The target was a BppU N-terminal domain-containing protein: MSNFVFKRGDTFNLNLQLVDMDDALQYPANDVRRAIDLTGYTFTSQVKTLDGTAVATLTCAVLNQSTQKGWLNVKSEASTAAWPLGLCQMDIKAVVSGTTQHTETLTFQVIDGVTA

The starting binder was a nanobody: EVQLVESGGGLVQPGGSLRLSCAASGRTSSIATMAWYRQAPGKGRELVAGIAYYGFTEYADSVKGRFTISRDNAKNTLYLQMNSLRPEDTAVYYCAANEPKKGRLYLINFGNFEYWGQGTLVTVSS

Predicted complex (target, then binder):
């Protein structure tokens, strides 16, 4: 039904948790044991338009895994004022022990703010 | 599947307080995140506050310090305590929930909600 909405020019800063939803774990979806320990992971992230035009490279920072297991901060260090209006998409590329995986793609709407 | 039913809306004077409730039923153990959104007349729907199952919360800047989101996992109920209400808080408030998709590397987030309630009206007016 809805995507999150982002006003360009604002700080783009997301807190995301990586979880393992493999059926083999046989835990409820909201079980804390599904959170992934991010120790040793390397993360990269990009924002693109839906047609694949590059918008931004995001900085990924792993939060304290003993208190916030699976949590990652993903932000734009650069200004977002020039981001294109409309739908954009992002994911996170994770590398650990030579294995590369991508998260699912998040889609969000870029709009203008009212105040200049 | 999950059903969400909001309650607690009403008419309140500026500076007053309300507590919204959202009762979740169905496959509630499948819910990873819940949120309150609101939509004022003529405006888009906006995030008010979100909560992850493990207690991580985020708030819209406009409500920080005034609103508190909380979740009673035993009762499968989401709450929004709204204090110091202002006329600009007048809106229909919606409860939202998300069930993570299958896969090995899923992102818990506050932006992509699958389940929505029907909404509860909050009017802040003298």

The site ran along the target's strand from Asn15 to Val19 and took in nearby Phe4, Trp71, the stretch from Gln101 to Leu106, and loops around Met21 and Asn30. All structures and outcomes here came from computation, so they are plausible predictions that no experiment has checked. Each trial made substitutions in the template, meaning the best binder up to that point.

Trial 1 combined S29W, Y53E and R104Y. The binder's Ser29 had hydrogen-bonded to target Ala29 and Asn30, Tyr53 had rested on target Asn30, and Arg104 had formed a salt bridge with target Asp20. As a variant of the template, this was a weaker predicted binder. It could not be placed reliably on the target, so the cause stayed open.

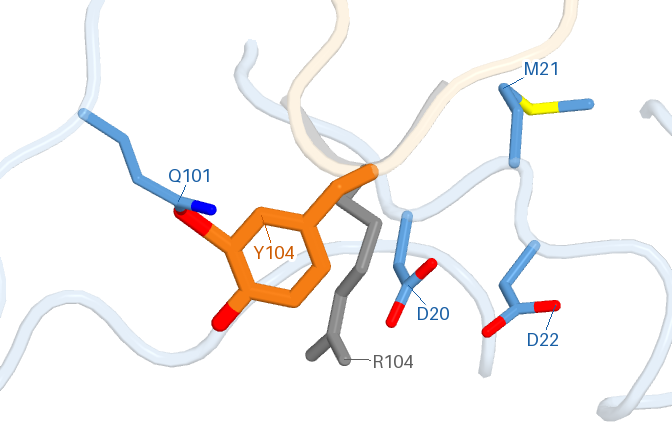
R104Y is shown near target Asp20, Met21, Asp22 and Gln101, with the old side chain gray, the new one orange and the target's residues blue. These views use one predicted model apiece and draw its polar contacts as dashes; the text goes by what most predictions agree on, which may be fewer bonds.

Trial 2 made L107N in CDR3, where the leucine had nestled among target Leu16, Leu18, Ile92, Thr103 and Leu106. Should L107N be adopted, the prediction ran, the target would be held more weakly. No dependable pose emerged, but a polar amide was probably a poor match for so greasy a patch, since burying it costs hydrogen bonds to water.

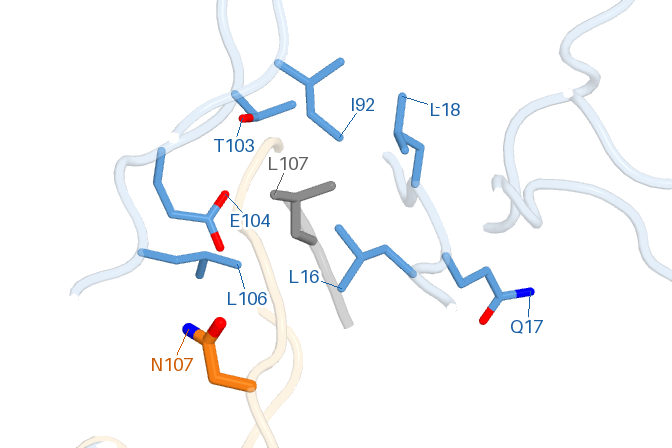
L107N is overlaid on the template's pose among target Leu16, Leu18, Ile92 and Leu106.

Trial 3 paired E58N with P100I. Glu58 in CDR2 had hydrogen-bonded to target Asn15, and Pro100 in CDR3 had sat against target Met21 and Ala29. As long as both substitutions were included, the binder was expected to underperform the template. Its placement was uncertain, and either the shorter reach of asparagine or the loss of proline's rigidity could have mattered.

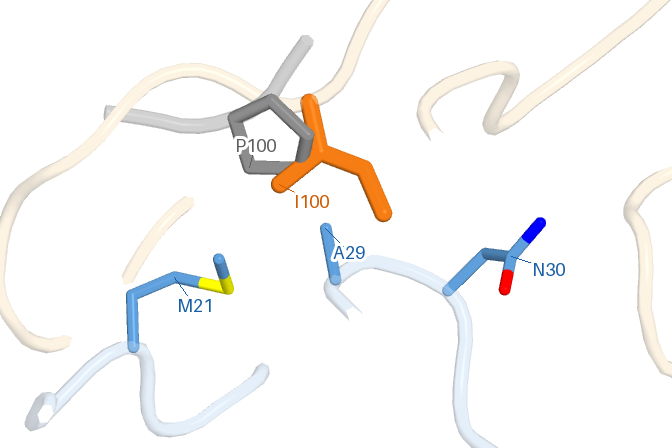
P100I is shown beside target Met21, Ala29 and Asn30.

Trial 4 introduced A32Q, Y53Q and N109K. The binder's Ala32 had grazed target Asn30, against which Tyr53 lay, and Asn109 had just reached target Leu16, Glu104 and Leu106. As a result of these substitutions, predicted affinity decreased. With no trustworthy pose, a charge beside two leucines and a missing aromatic ring were only candidate explanations.

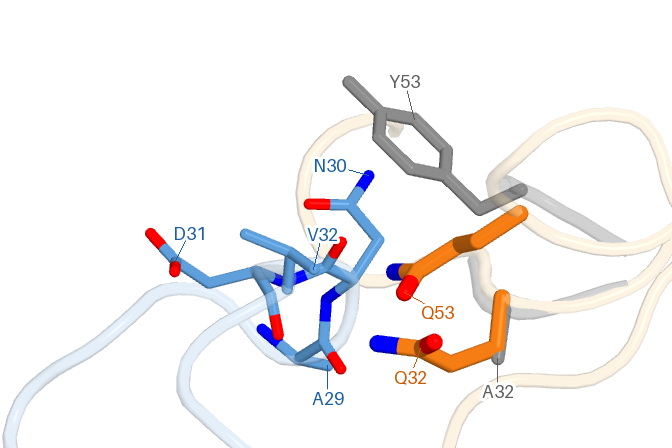
Y53Q and A32Q are overlaid on the template's pose near target Ala29 through Val32.

Trial 5 made K102P and N109F, both in CDR3. Lys102 had formed a salt bridge with target Asp23, while Asn109 had only skimmed target Leu16, Glu104 and Leu106. With these swapped in, the design ended up a stronger predicted binder and became the template.

Pro102 still leaned on target Asp23, and Phe109 settled against target Phe4, Leu16 and Leu106. Covering that hydrophobic patch, stiffening the loop, or both may have helped. The gain came despite the loss of the salt bridges to target Asp23 and Asp20, and of packing by binder Leu105 on target Leu18 and binder Ile108 on target Gln17.

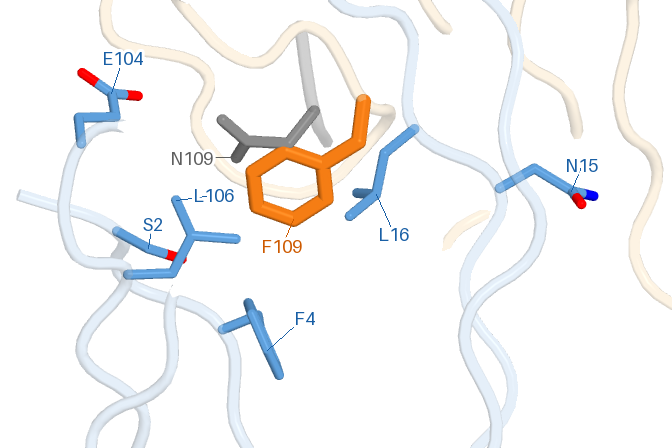
N109F is shown with target Phe4, Leu16, Glu104 and Leu106.

Trial 6 combined G103H, I108N and N112D, all in CDR3. Gly103 had made a backbone hydrogen bond with target Met21. Ile108 had made one with target Gln17 while touching Val19, and Asn112 had brushed target Ser2. This variant was a far stronger predicted binder, and all three substitutions entered the template.

Both backbone bonds survived. His103 added packing against target Thr103 and Glu104, Asn108 lay against target Gln17 and hydrogen-bonded to it, and Asp112 met target Ser2. Binder Leu105 switched its backbone bond from target Val19 to Glu104, while binder Ile31 lost its bond to target Asn30. CDR3 plausibly fitted better between the two target segments, though no substitution could be credited alone.

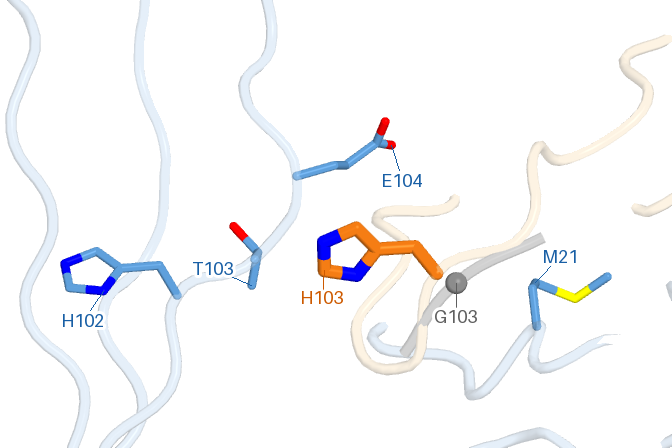
G103H is shown with target Met21, His102, Thr103 and Glu104.

Trial 7 made S29M and H103M. The binder's Ser29 had shared a backbone bond with target Ala29, and His103 had spanned target Met21, Thr103 and Glu104. Were the pair adopted, the target was predicted to be held far more weakly. The complex had no reliable geometry, although flexible methionine may have been a poor stand-in for histidine's flat, polar ring.

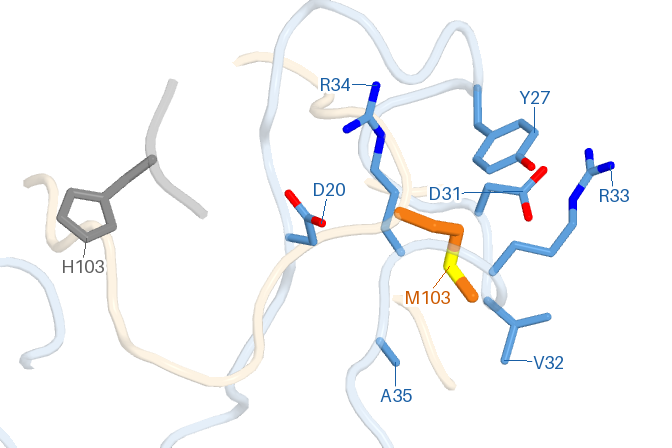
H103M is overlaid on the template's pose, with target Asp20, Tyr27 and Asp31 through Ala35 drawn.

Trial 8 paired E58A with L105I. The binder's Glu58 had hydrogen-bonded to target Asn15, and Leu105 had lain on target Gln101 and Thr103. With these included, the binder was expected to underperform the template by a wide margin. Ile105 kept those contacts and the backbone bond to target Glu104, and also reached target Leu18 and Ile36, but Ala58 made no lasting contact. The missing hydrogen bond was a reasonable suspect, though isoleucine's branching near the backbone might also have strained the loop.

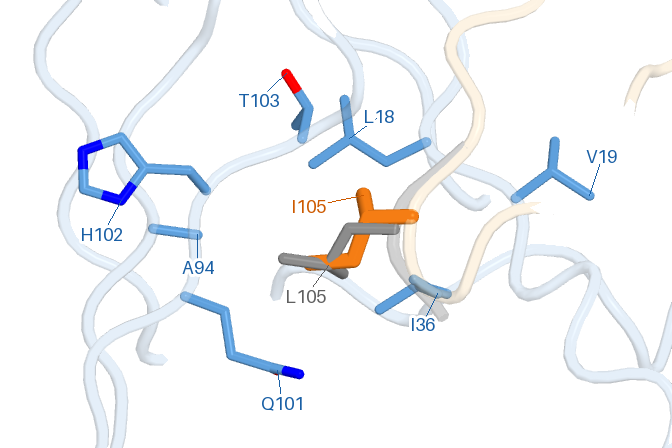
L105I is shown among target Leu18, Ile36, Gln101 and Thr103.

Trial 9 introduced H103K, F110I and E114M in CDR3. His103 had covered target Thr103 and Glu104, Phe110 had rested on target Trp71, and Glu114 had lacked a steady partner. As a result of the substitutions, computed affinity fell sharply. Lys103 retained target Met21 and Glu104 but lost Thr103, and neither Ile110 nor Met114 held a contact. Binder Leu105 and Leu107 also lost their hydrogen bonds to target Glu104, suggesting that removing one or both rings had loosened the loop.

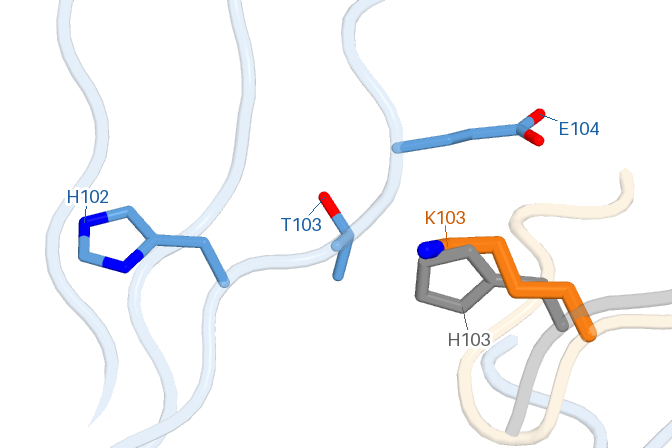
H103K is shown beside target His102, Thr103 and Glu104.

Trial 10 made Y106I and F109E. The binder's Tyr106 had paired its backbone with target Val19 and lain across Val19, Met21 and Glu104, while Phe109 had covered target Phe4, Leu16 and Leu106. Swapping these in left a far weaker predicted binder. No convincing pose was found. A carboxylate facing a hydrophobic patch was probably costly, as the loss of the broad tyrosine ring may also have been.

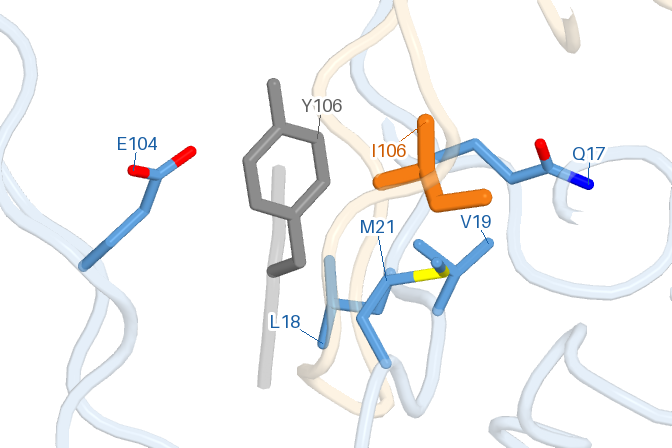
Y106I is overlaid on the template's pose near target Val19, Met21 and Glu104.

Trial 11 combined I31V, Y53F and F56V. Ile31 in CDR1 had lightly touched target Ala29 and Asn30. In CDR2, Tyr53 had hydrogen-bonded to target Asn30, and Phe56 had contacted target Asn15, Leu63, Gln68 and Trp71. As a variant of the template, this was a much weaker modelled binder.

Val31 behaved like its predecessor, Phe53 touched target Asn30 and Asp31 without the hydrogen bond, and Val56 reached only target Trp71. Binder Asp112 gained a bond to target Ser2, but CDR3 lost packing on target Ala29 and hydrogen bonds to target Glu104. The missing hydroxyl and the smaller side chain at position 56 could both have contributed.

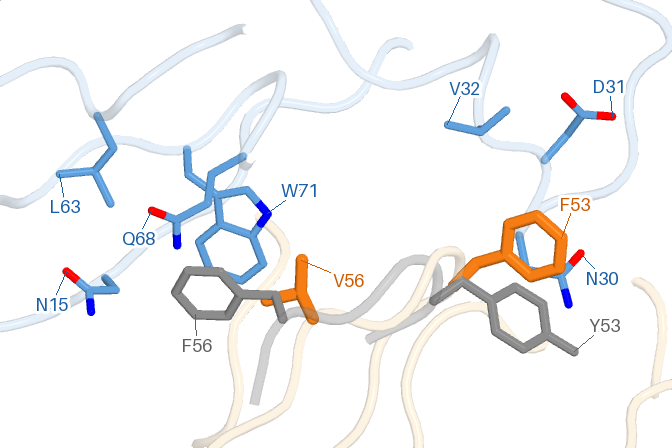
Y53F and F56V are shown with target Asn15, Asn30, Asp31, Leu63, Gln68 and Trp71.

Trial 12 made F56L alone, replacing the ring that had touched target Asn15, Leu63, Gln68 and Trp71. Should it be adopted, the target was expected to be held far more weakly. Leu56 kept only target Gln68 and Trp71, although binder Glu58 now pressed against target Asn15. Hydrophobicity alone was apparently not enough, and the surface seemed to need phenylalanine's reach and flat face.

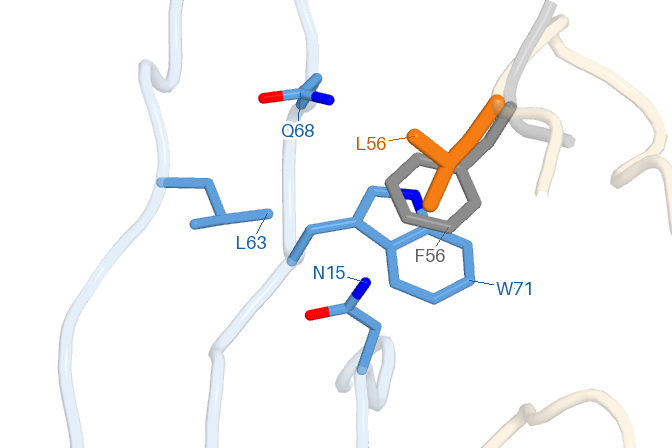
F56L is shown among target Asn15, Leu63, Gln68 and Trp71.

Trial 13 introduced Y54F, Y106R and L107Y. The binder's Tyr54 had touched target Val32, and Tyr106 had covered target Val19, Met21 and Glu104. Leu107 had sat among target Leu16, Leu18, Thr103 and Leu106, with a backbone bond to Glu104. As long as these were included, the binder was predicted to fall far short of the template. Its pose was unresolved, leaving crowding by Tyr107 or a charge on nonpolar surface from Arg106 as guesses.

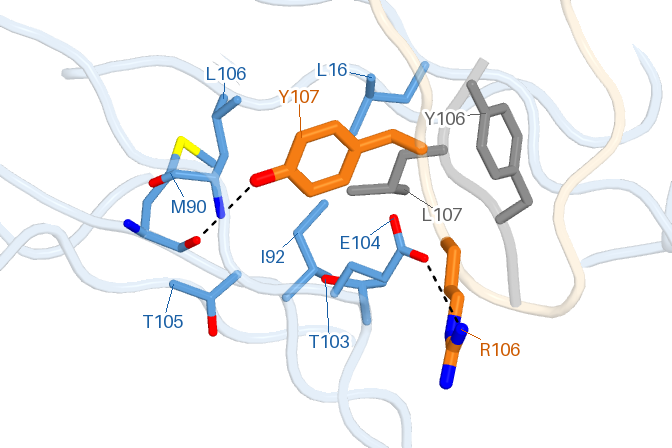
L107Y and Y106R are shown with target Leu16, Met90, Ile92 and Thr103 through Leu106.

Trial 14 combined Y53T, H103G and G111P. The binder's Tyr53 had bonded to target Asn30, His103 had spanned target Met21, Thr103 and Glu104, and Gly111 had made a backbone bond with target Phe4. As a result of these changes, predicted affinity dropped steeply. No firm pose was available to explain it, though two rings were gone, and proline both restricts the backbone and lacks an amide hydrogen to donate.

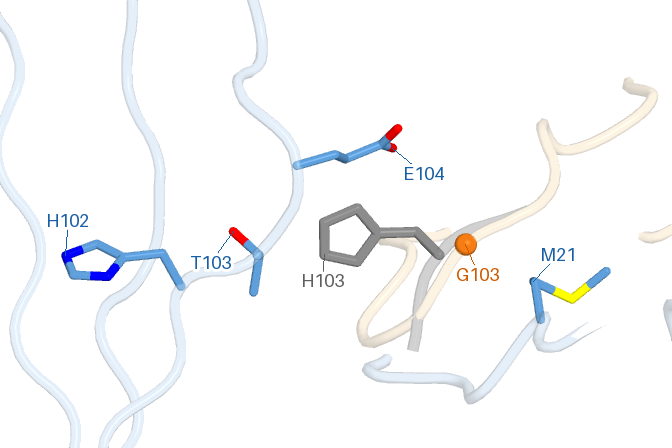
H103G is shown near target Met21, His102, Thr103 and Glu104.

Trial 15 made D112N, restoring the starting residue where aspartate had rested against target Ser2. With it swapped in, the design ended up a stronger predicted binder and became the template. Asn112 merely grazed target Asn3, so the contacts did not explain the gain. The result did suggest that the improvement in trial 6 had come from G103H, I108N or both.

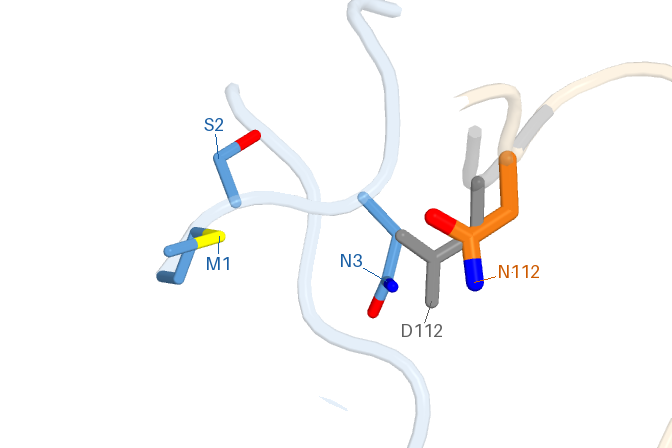
D112N is shown beside target Met1, Ser2 and Asn3.

Trial 16 paired Y54A with H103G. The binder's Tyr54 had lain against target Asp31 and Val32, and His103 against target Thr103 and Glu104. This variant of the template was a far weaker predicted binder. Ala54 scarcely reached target Val32, and Gly103 made only backbone bonds, with target Met21 and Asp22. Binder Tyr53 picked up target Gln17, but Phe56 lost target Asn15 and Leu63, and Leu105 lost its backbone bond with target Glu104. Either removed ring may have been steadying its neighbors as well as making its own contacts.

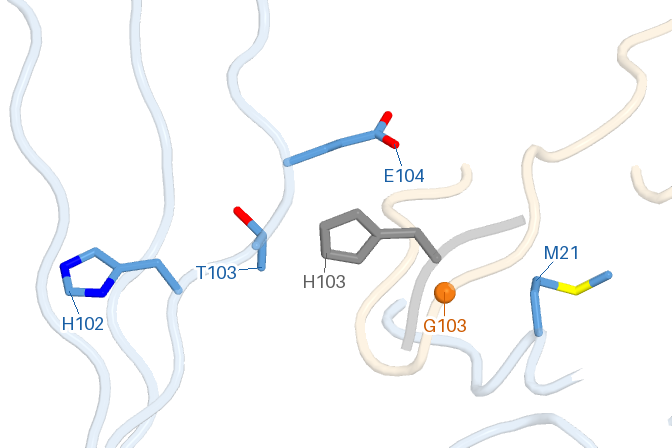
H103G is shown with target Met21 and His102 through Glu104.

The best design overall came from trial 15. It carried K102P, G103H, I108N and N109F, had a confidently modelled interface, and was predicted to bind far better than the starting nanobody.

Its sequence was: EVQLVESGGGLVQPGGSLRLSCAASGRTSSIATMAWYRQAPGKGRELVAGIAYYGFTEYADSVKGRFTISRDNAKNTLYLQMNSLRPEDTAVYYCAANEPKPHRLYLNFFGNFEYWGQGTLVTVSS

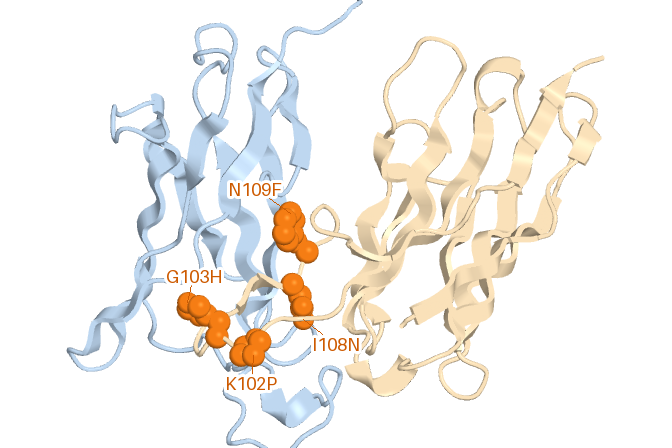
The final complex is shown with the target pale blue, the binder pale orange and the side chains that differ from the start as orange spheres.

The predictions favored a CDR3 whose backbone paired with target Gln17, Val19, Met21 and Glu104. On that loop, they favored Leu107 and Phe109 against the hydrophobic patch around target Leu16 and Leu106, Tyr106 across target Val19 and Met21, a histidine ring at 103 over target Thr103 and Glu104, and a small amide at 108 beside target Gln17. They also favored prolines at binder positions 100 and 102, and neutral asparagine over aspartate at 112. Around target Trp71, the preferred binder offered the rings of Phe56 and Phe110, with its Tyr53 and Tyr54 covering target Asn30 through Val32 and its Glu58 bonding to target Asn15.

Only the preferences at binder positions 56, 107 and 112 rested on single substitutions, and the rest were inferred from combinations. On that evidence, the things to avoid were polar or charged groups in the leucine-rich patch, smaller or floppier replacements for the contacting rings, and substitutions that disturbed the backbone pairing of CDR3.